The target was a DUF4123 domain-containing protein from Burkholderia gladioli.

Target sequence: MPQLVDIAALDDQERTLATEYLLAERHVERAPVICAWLDSEASGDAIREHIANHLVGPGAEGADVFWRFYDPRVMSLALAVLDPSQRQALLGPVTSWTFPWAGHYWCVETSDNGRAAVDASSGWPRPDQWPRIDRSDLADRIVRRRLAFSIDHLAHLPSTLDRMFCEAVRQGITSPDALVDYALHRLRQALLVP

Starting minibinder sequence: MRTVRIETKNGAEDEKLILDGRTAIRVYIDPGLYALYMVKSAEELYRAVEEWYESNGEEMPEEIRELLESFESIEEAIEYFRSS

Computed backbone of the complex, before any changes:
Amino acid sequence: MPQLVDIAALDDQERTLATEYLLAERHVERAPVICAWLDSEASGDAIREHIANHLVGPGAEGADVFWRFYDPRVMSLALAVLDPSQRQALLGPVTSWTFPWAGHYWCVETSDNGRAAVDASSGWPRPDQWPRIDRSDLADRIVRRRLAFSIDHLAHLPSTLDRMFCEAVRQGITSPDALVDYALHRLRQALLVP
Amino acid sequence: MRTVRIETKNGAEDEKLILDGRTAIRVYIDPGLYALYMVKSAEELYRAVEEWYESNGEEMPEEIRELLESFESIEEAIEYFRSS
């Protein structure tokens, strides 16, 4: 269960330290200490309940799985796979969810269009989405290669990786190492385009 | 807070670079989804925006170039984009 800390209860020194941790998490190869910065009008209890309700549910085969969606390494790819309505439902009472990944920050926030499309089901992945979401470990292996990306290429990196992994699978490439090699090859070709 | 939106000629609403007063460059991905770049200097800000245009096959418009060149430091850029 991730911990939720109310920034308003922190003094200036504590806020400075928290900010320094969040800045450091962009480059960290270990499990993050601070996963995200949340903005919300809701109570801490409402936020905790919402997050707790999205930690366990049916996976691709129907058996319960634990989904560490709050982990930036998981969240980055998940946001590329989920539909806009699923993203909004996953936010729930949270107005803005900012997290460190791949040397930068990423933000998912409330959108009027996404809100209007929410059918009130949940942000939980559909069975057909789980194989894609479960490739976050492979995406992390690629990010660790420290390739140089333009800001435009990096912004679309999660969706690009998802597309490349799907292409590899359609060609019969299934082992983790082969999927990573395929994606790295395709990314290097894309980065060579002027 | 003052915001400058930067678009390319071939970019739709979904390919926007947004400058704001927190030294972050926002790159629009989808409704409600952004990548945030923290720049550390006026030179880095200029280079990041220039790279954005180049990746889209365009040159930075003179108006944008003049604005970005006017900043001697990232603190000046932050103050420019910060609005009451």

All structures and effects described here were computed, not measured in experiments.

Trial 1 made I29V and P31G in the binder. I29, on strand 3, lay against target W106 and A155, while loop residue P31 grazed target S111. The pair likely disfavored complex formation strongly. The variant could not be placed reliably, so the cause was uncertain, though valine offers less packing surface and glycine may have loosened the loop.

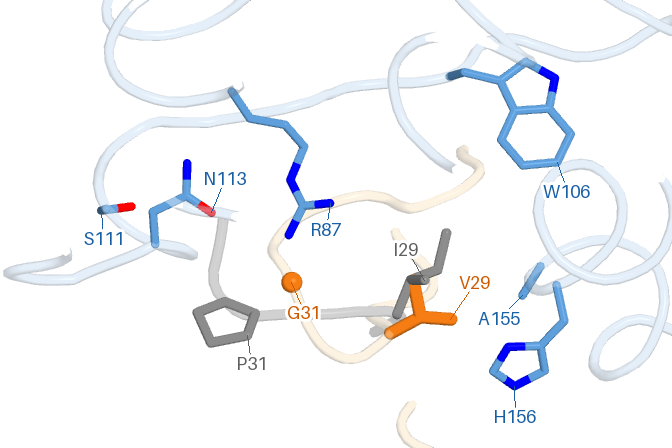
I29V and P31G near target W106, S111 and A155, with old side chains gray, new ones orange and target residues blue. Throughout, dashed lines are the polar contacts of just the one model drawn; the text goes by what most predictions agree on, which may be fewer bonds.

Trial 2 paired I29M, at the same contact, with Y37V on strand 4, where the tyrosine met target H104, I151 and L154. Predicted affinity sank far below that of the parent sequence. No dependable structure emerged, but reshaping neighboring hydrophobic contacts together may have spoiled the fit.

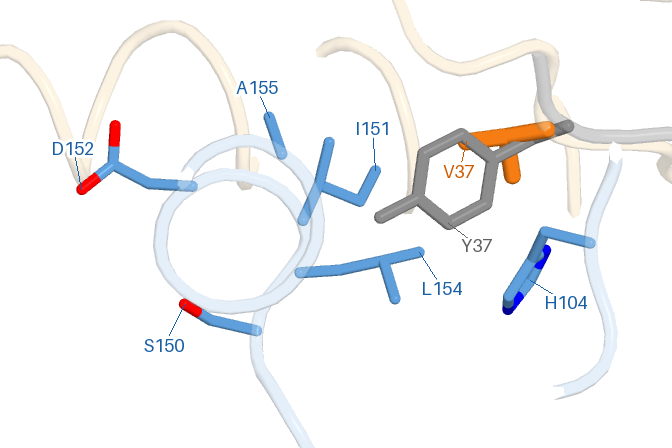
Y37V beside target H104, I151 and L154.

Trial 3 introduced L33Y and K40N. Binder L33 rested on target V108, and K40 had no lasting contact. The computed verdict was beneficial, and both mutations entered the parent sequence. Y33 lay against target helix residues L79 and R87, while N40 only brushed target R26. Binder Y34 also gained a hydrogen bond to target E109. The aromatic ring's longer reach was a plausible cause, although neither mutation was tested alone.

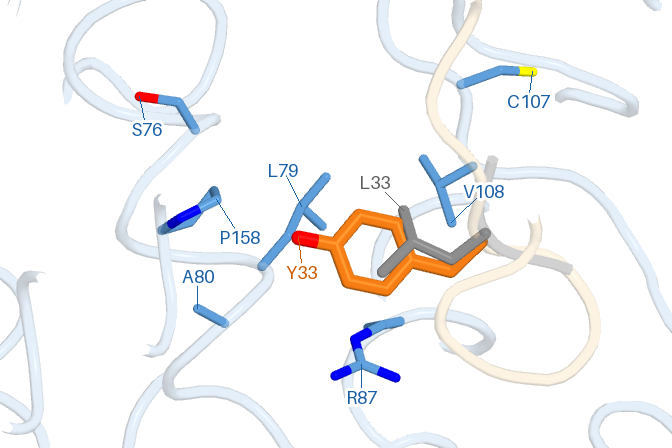
L33Y among target L79, R87 and V108.

Trial 4 combined Y37L and M38E. Binder Y37 touched target H104, S150, I151 and L154 and hydrogen-bonded to the F149 backbone, while binder M38 covered target H104 and Y105. In the model, the pair seemed to hurt binding badly. L37 lost the target S150 and F149 contacts, and E38 traded its packing for a salt bridge with target R26. The new charge pair apparently could not repay those losses.

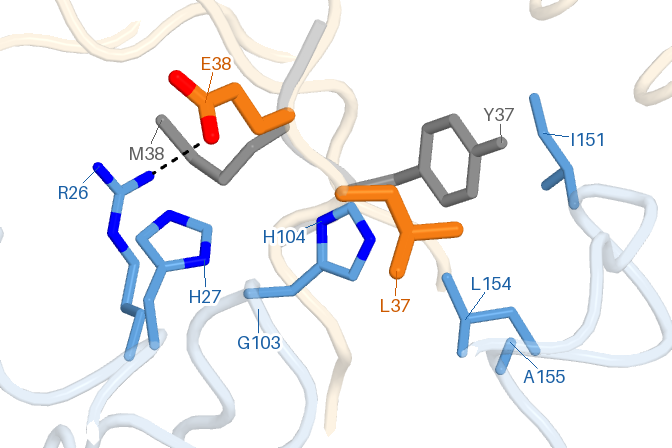
Y37L and M38E with target R26, H104, I151 and L154.

Trial 5 tested A35F and M38I. Binder A35 touched target W106, and M38 supplemented its packing with a backbone hydrogen bond to target H104. The mutations likely disfavored complex formation. F35 extended to target L154 and A155 and I38 kept the methionine's contacts, but binder V27 left target A155 and binder Y37 lost its hydrogen bond. The rigid phenyl ring may have crowded its neighbors.

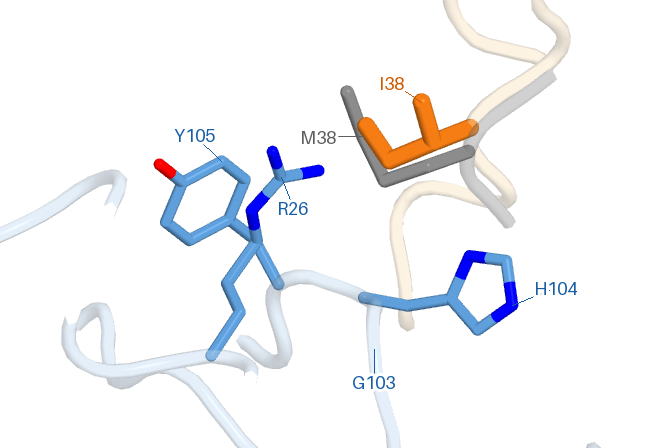
M38I next to target H104 and Y105.

Trial 6 made L36I and S55Y. Binder L36 met target Y105 through both backbone pairing and packing, and S55, on the binder's helix, touched target D152. Modelled affinity fell far below the parent sequence's. I36 kept both interactions and Y55 added target H153, although binder Y34 lost its hydrogen bond to target E109. These small shifts did not explain so large a drop.

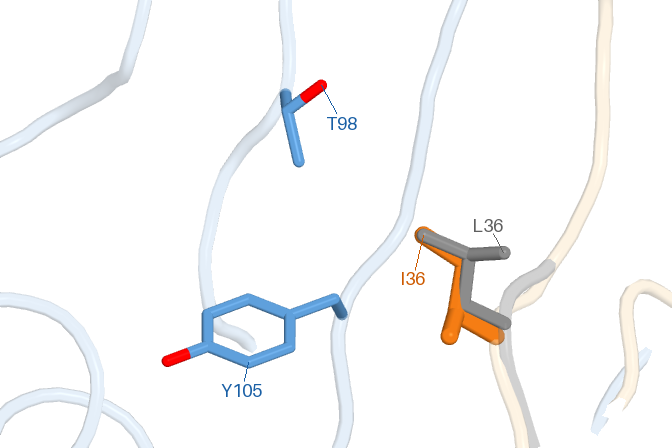
L36I near target T98 and Y105.

Trial 7 joined I29M with D30E. Binder I29 sat on target W106 and A155, and D30 formed a salt bridge with target R87. The predicted verdict was severely detrimental. No trustworthy complex was obtained. Since glutamate preserves the charge, side-chain length or shape at either position was the likelier problem.

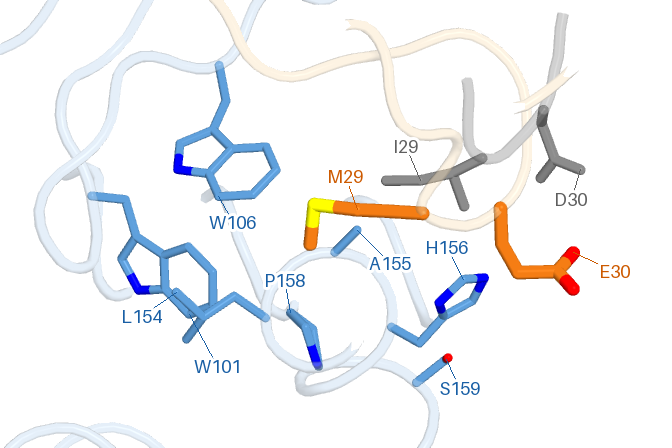
I29M and D30E with target W106, A155 and P158.

Trial 8 placed L36S and M38P in the stretch of binder strand 4 that lay along target H104 and Y105. The pair seemed to hurt predicted binding greatly. S36 still contacted target Y105, but P38 lost the packing and the backbone bond to target H104, merely skimming target R26. Proline lacks an amide hydrogen and may have distorted the strand, while serine buries little nonpolar surface.

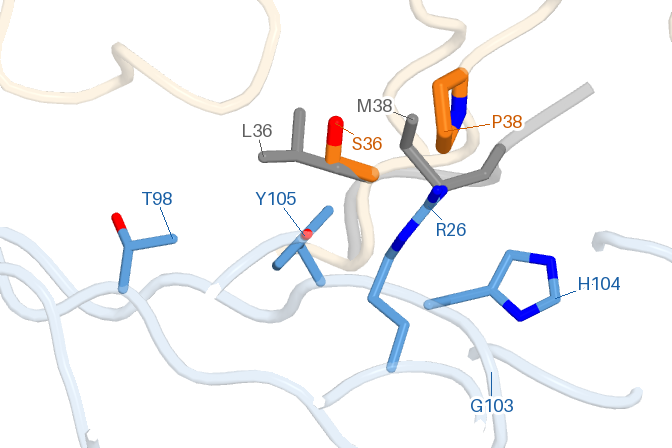
L36S and M38P alongside target R26, H104 and Y105.

Trial 9 combined Y28L and Y37R. Binder Y28 scarcely reached target E109, whereas Y37 occupied the patch around target H104, I151 and L154. Complex formation was likely disfavored by a wide margin. The binder's placement was unresolved, but a charge on that largely nonpolar patch could have been costly.

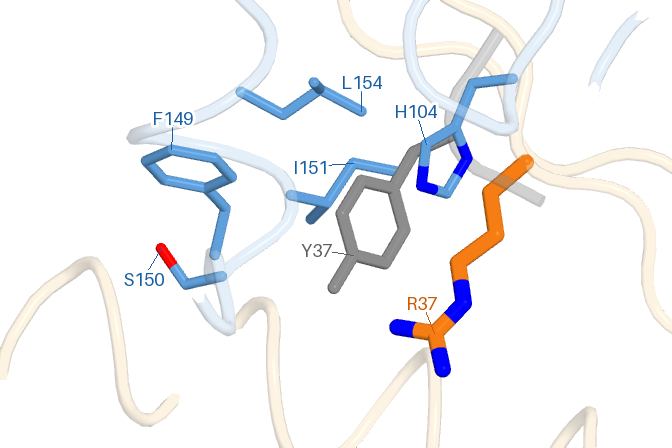
Y37R by target H104, I151 and L154.

Trial 10 paired L36I, opposite target Y105, with W52F, where the binder's tryptophan touched target I151 and D152. Expected affinity dropped below that of the parent sequence. I36 retained its contacts, F52 reached only target D152, and binder M38 stopped packing against target H104. Either the smaller ring or isoleucine's branching near the backbone might have loosened the fit.

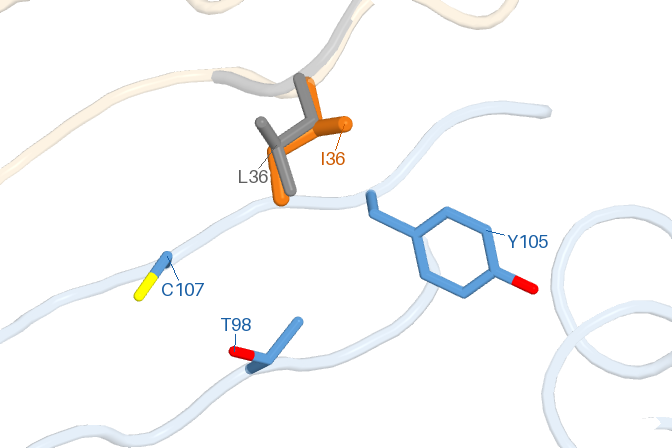
L36I with target T98, Y105 and C107.

Trial 11 made E13R and E15I on binder strand 2, where neither glutamate held a steady target contact. The computed verdict was highly beneficial, and both mutations were carried forward. R13 formed a salt bridge with target D152, while I15 found no consistent partner. Binder I18 and L19 gained packing on target Y105, with L19 also reaching target W37, as binder I25 and W52 left target I151. Replacing negative charge near an aspartate plausibly helped, though the mutations' contributions could not be separated.

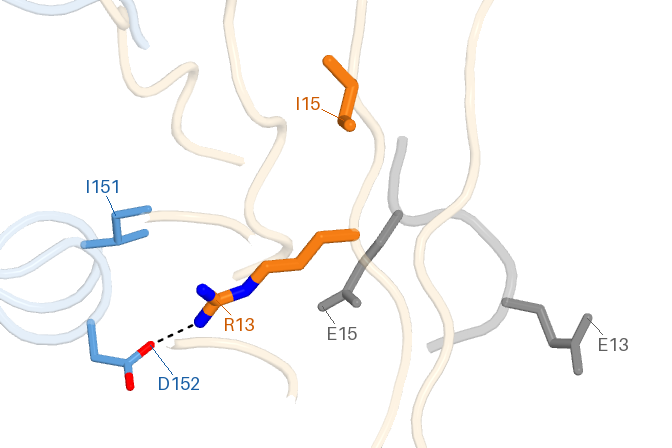
E13R and E15I near target I151 and D152, with the old binder laid onto the new pose.

Trial 12 tested D30N and Y34W. Binder D30 paired with target R87, and Y34 lay on target C107 and E109, hydrogen-bonding to both. The mutations seemed to hurt modelled binding severely. N30 reduced the salt bridge to a hydrogen bond, and W34 kept only its backbone bond to target C107. Binder Y33 also lost target R87, and binder M38 lost target H104. The missing charge, or a strand displaced by the bulky indole, could have been responsible.

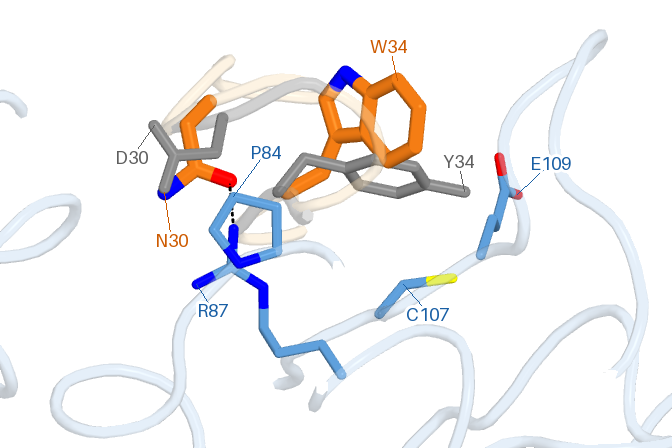
D30N and Y34W with target R87, C107 and E109.

Trial 13 introduced Y34F and Y37M, replacing the binder tyrosines that respectively hydrogen-bonded to target E109 and covered target H104, I151 and L154. The pair likely left complex formation about unchanged and was not kept. F34 lost only that hydrogen bond, while M37 held the same patch and added target A155. This suggested that neither hydroxyl was essential and that a long, flexible hydrophobe could serve at position 37.

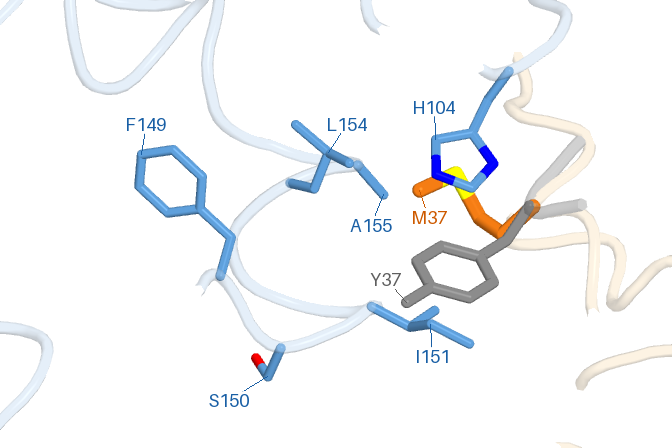
Y37M among target H104, I151, L154 and A155.

Trial 14 combined V27M and Y33E. Binder V27 contacted target I151 and A155, and Y33 leaned on target L79 and R87. Predicted affinity ended far beneath the parent sequence's. No reliable arrangement was found. Despite the nearby arginine, glutamate may have been a poor substitute for a ring against leucine, and methionine may have been too long.

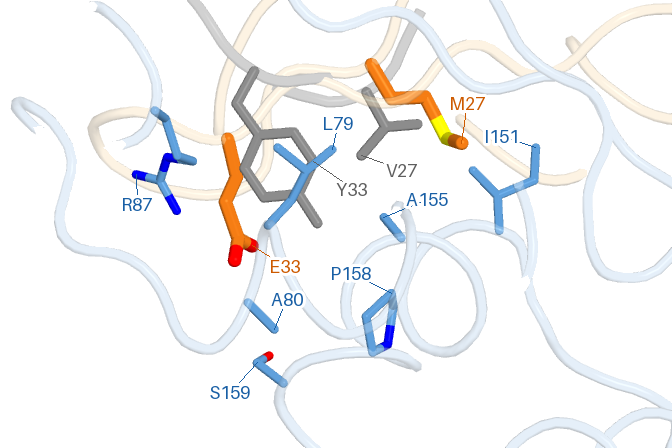
V27M and Y33E with target L79, R87, I151 and A155.

Trial 15 made Y34S and A35L. Binder Y34 spanned target C107 and E109, and A35 touched target W106 and A155. The modelled verdict was beneficial, and the variant became the parent sequence. S34 kept the backbone bond to target C107, while L35 reached target H104, W106, L154 and A155. Binder R26 gained a salt bridge with target E109, although binder V27 lost its packing. Leucine probably filled space that alanine had left open, and serine may have made room for the arginine.

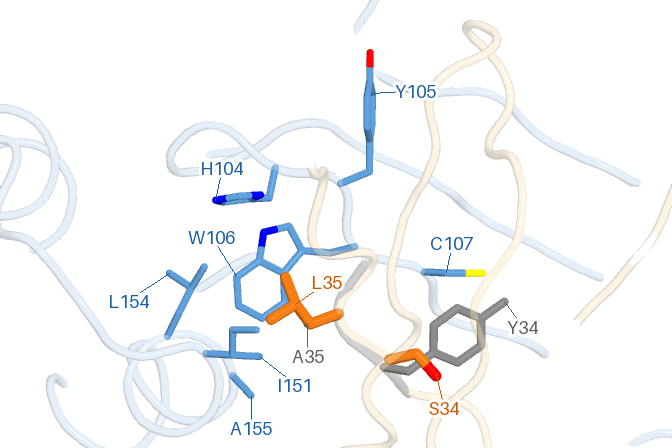
Y34S and A35L beside target H104, W106, C107 and L154.

Trial 16 tested S34P and L36I, at binder residues whose backbones paired with target C107 and Y105, respectively. The mutations seemed very harmful to predicted binding. The complex could not be modelled with confidence, but proline would be expected to disrupt strand pairing, and isoleucine may have added to the cost.

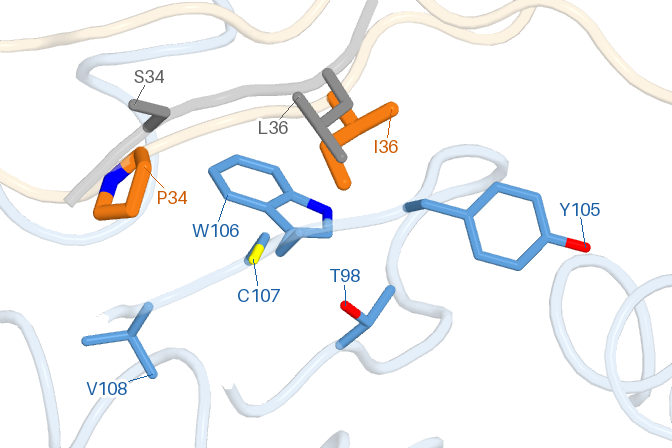
S34P and L36I opposite target Y105, W106 and C107.

Trial 17 made D20M and G32A in the binder's loops. D20 lightly touched target L23, and G32 shared a backbone hydrogen bond with target E109. The pair likely disfavored complex formation heavily. The new contacts could not be established. The turn may have needed glycine's backbone freedom, or the aspartate may have stabilized its own loop.

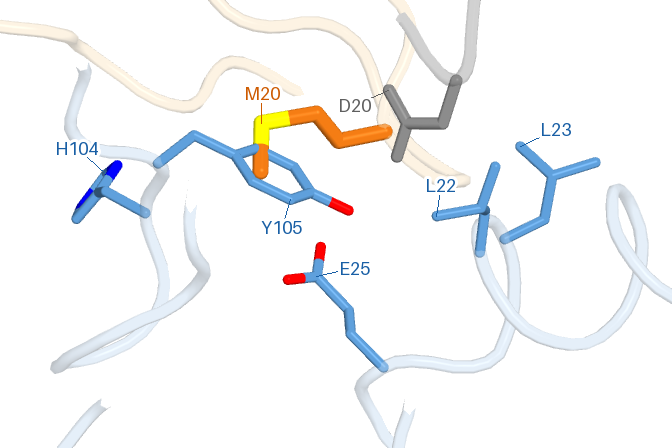
D20M near target L22 and L23, with the variant laid onto the earlier design's pose.

The best design came from trial 15 and carried E13R, E15I, L33Y, Y34S, A35L and K40N. Its predicted binding was far better than that of the start.

Final sequence: MRTVRIETKNGARDIKLILDGRTAIRVYIDPGYSLLYMVNSAEELYRAVEEWYESNGEEMPEEIRELLESFESIEEAIEYFRSS

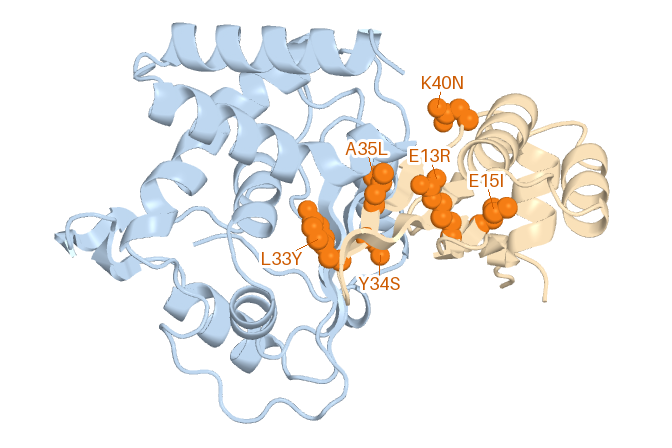
The whole final complex, with the target pale blue, the binder pale orange and side chains that differ from the start as orange spheres.

Overall, the predictions favored a binder strand running along target H104 to E109, held by backbone hydrogen bonds from binder positions 32, 34, 36 and 38. Hydrophobic side chains reinforced it: binder I29, L35 and Y37 covered the patch formed by target H104, W106, I151, L154 and A155, while binder I18, L36 and M38 gathered on target Y105. Methionine appeared tolerable at position 37, and a small residue sufficed at 34 alongside L35. Around this core, the favored design placed an aromatic residue at 33 against target L79 and R87, and matched charges through binder R13, R26 and D30, facing target D152, E109 and R87, respectively.

The predictions disfavored variants with proline in the pairing strand, charge at binder positions 33, 37 or 38, or replacements for binder I29, D30, G32 or L36, even conservative ones. Variants with phenylalanine at 35 or tryptophan at 34 also fared poorly. Because every trial changed two residues, each of these single-position preferences remained an inference.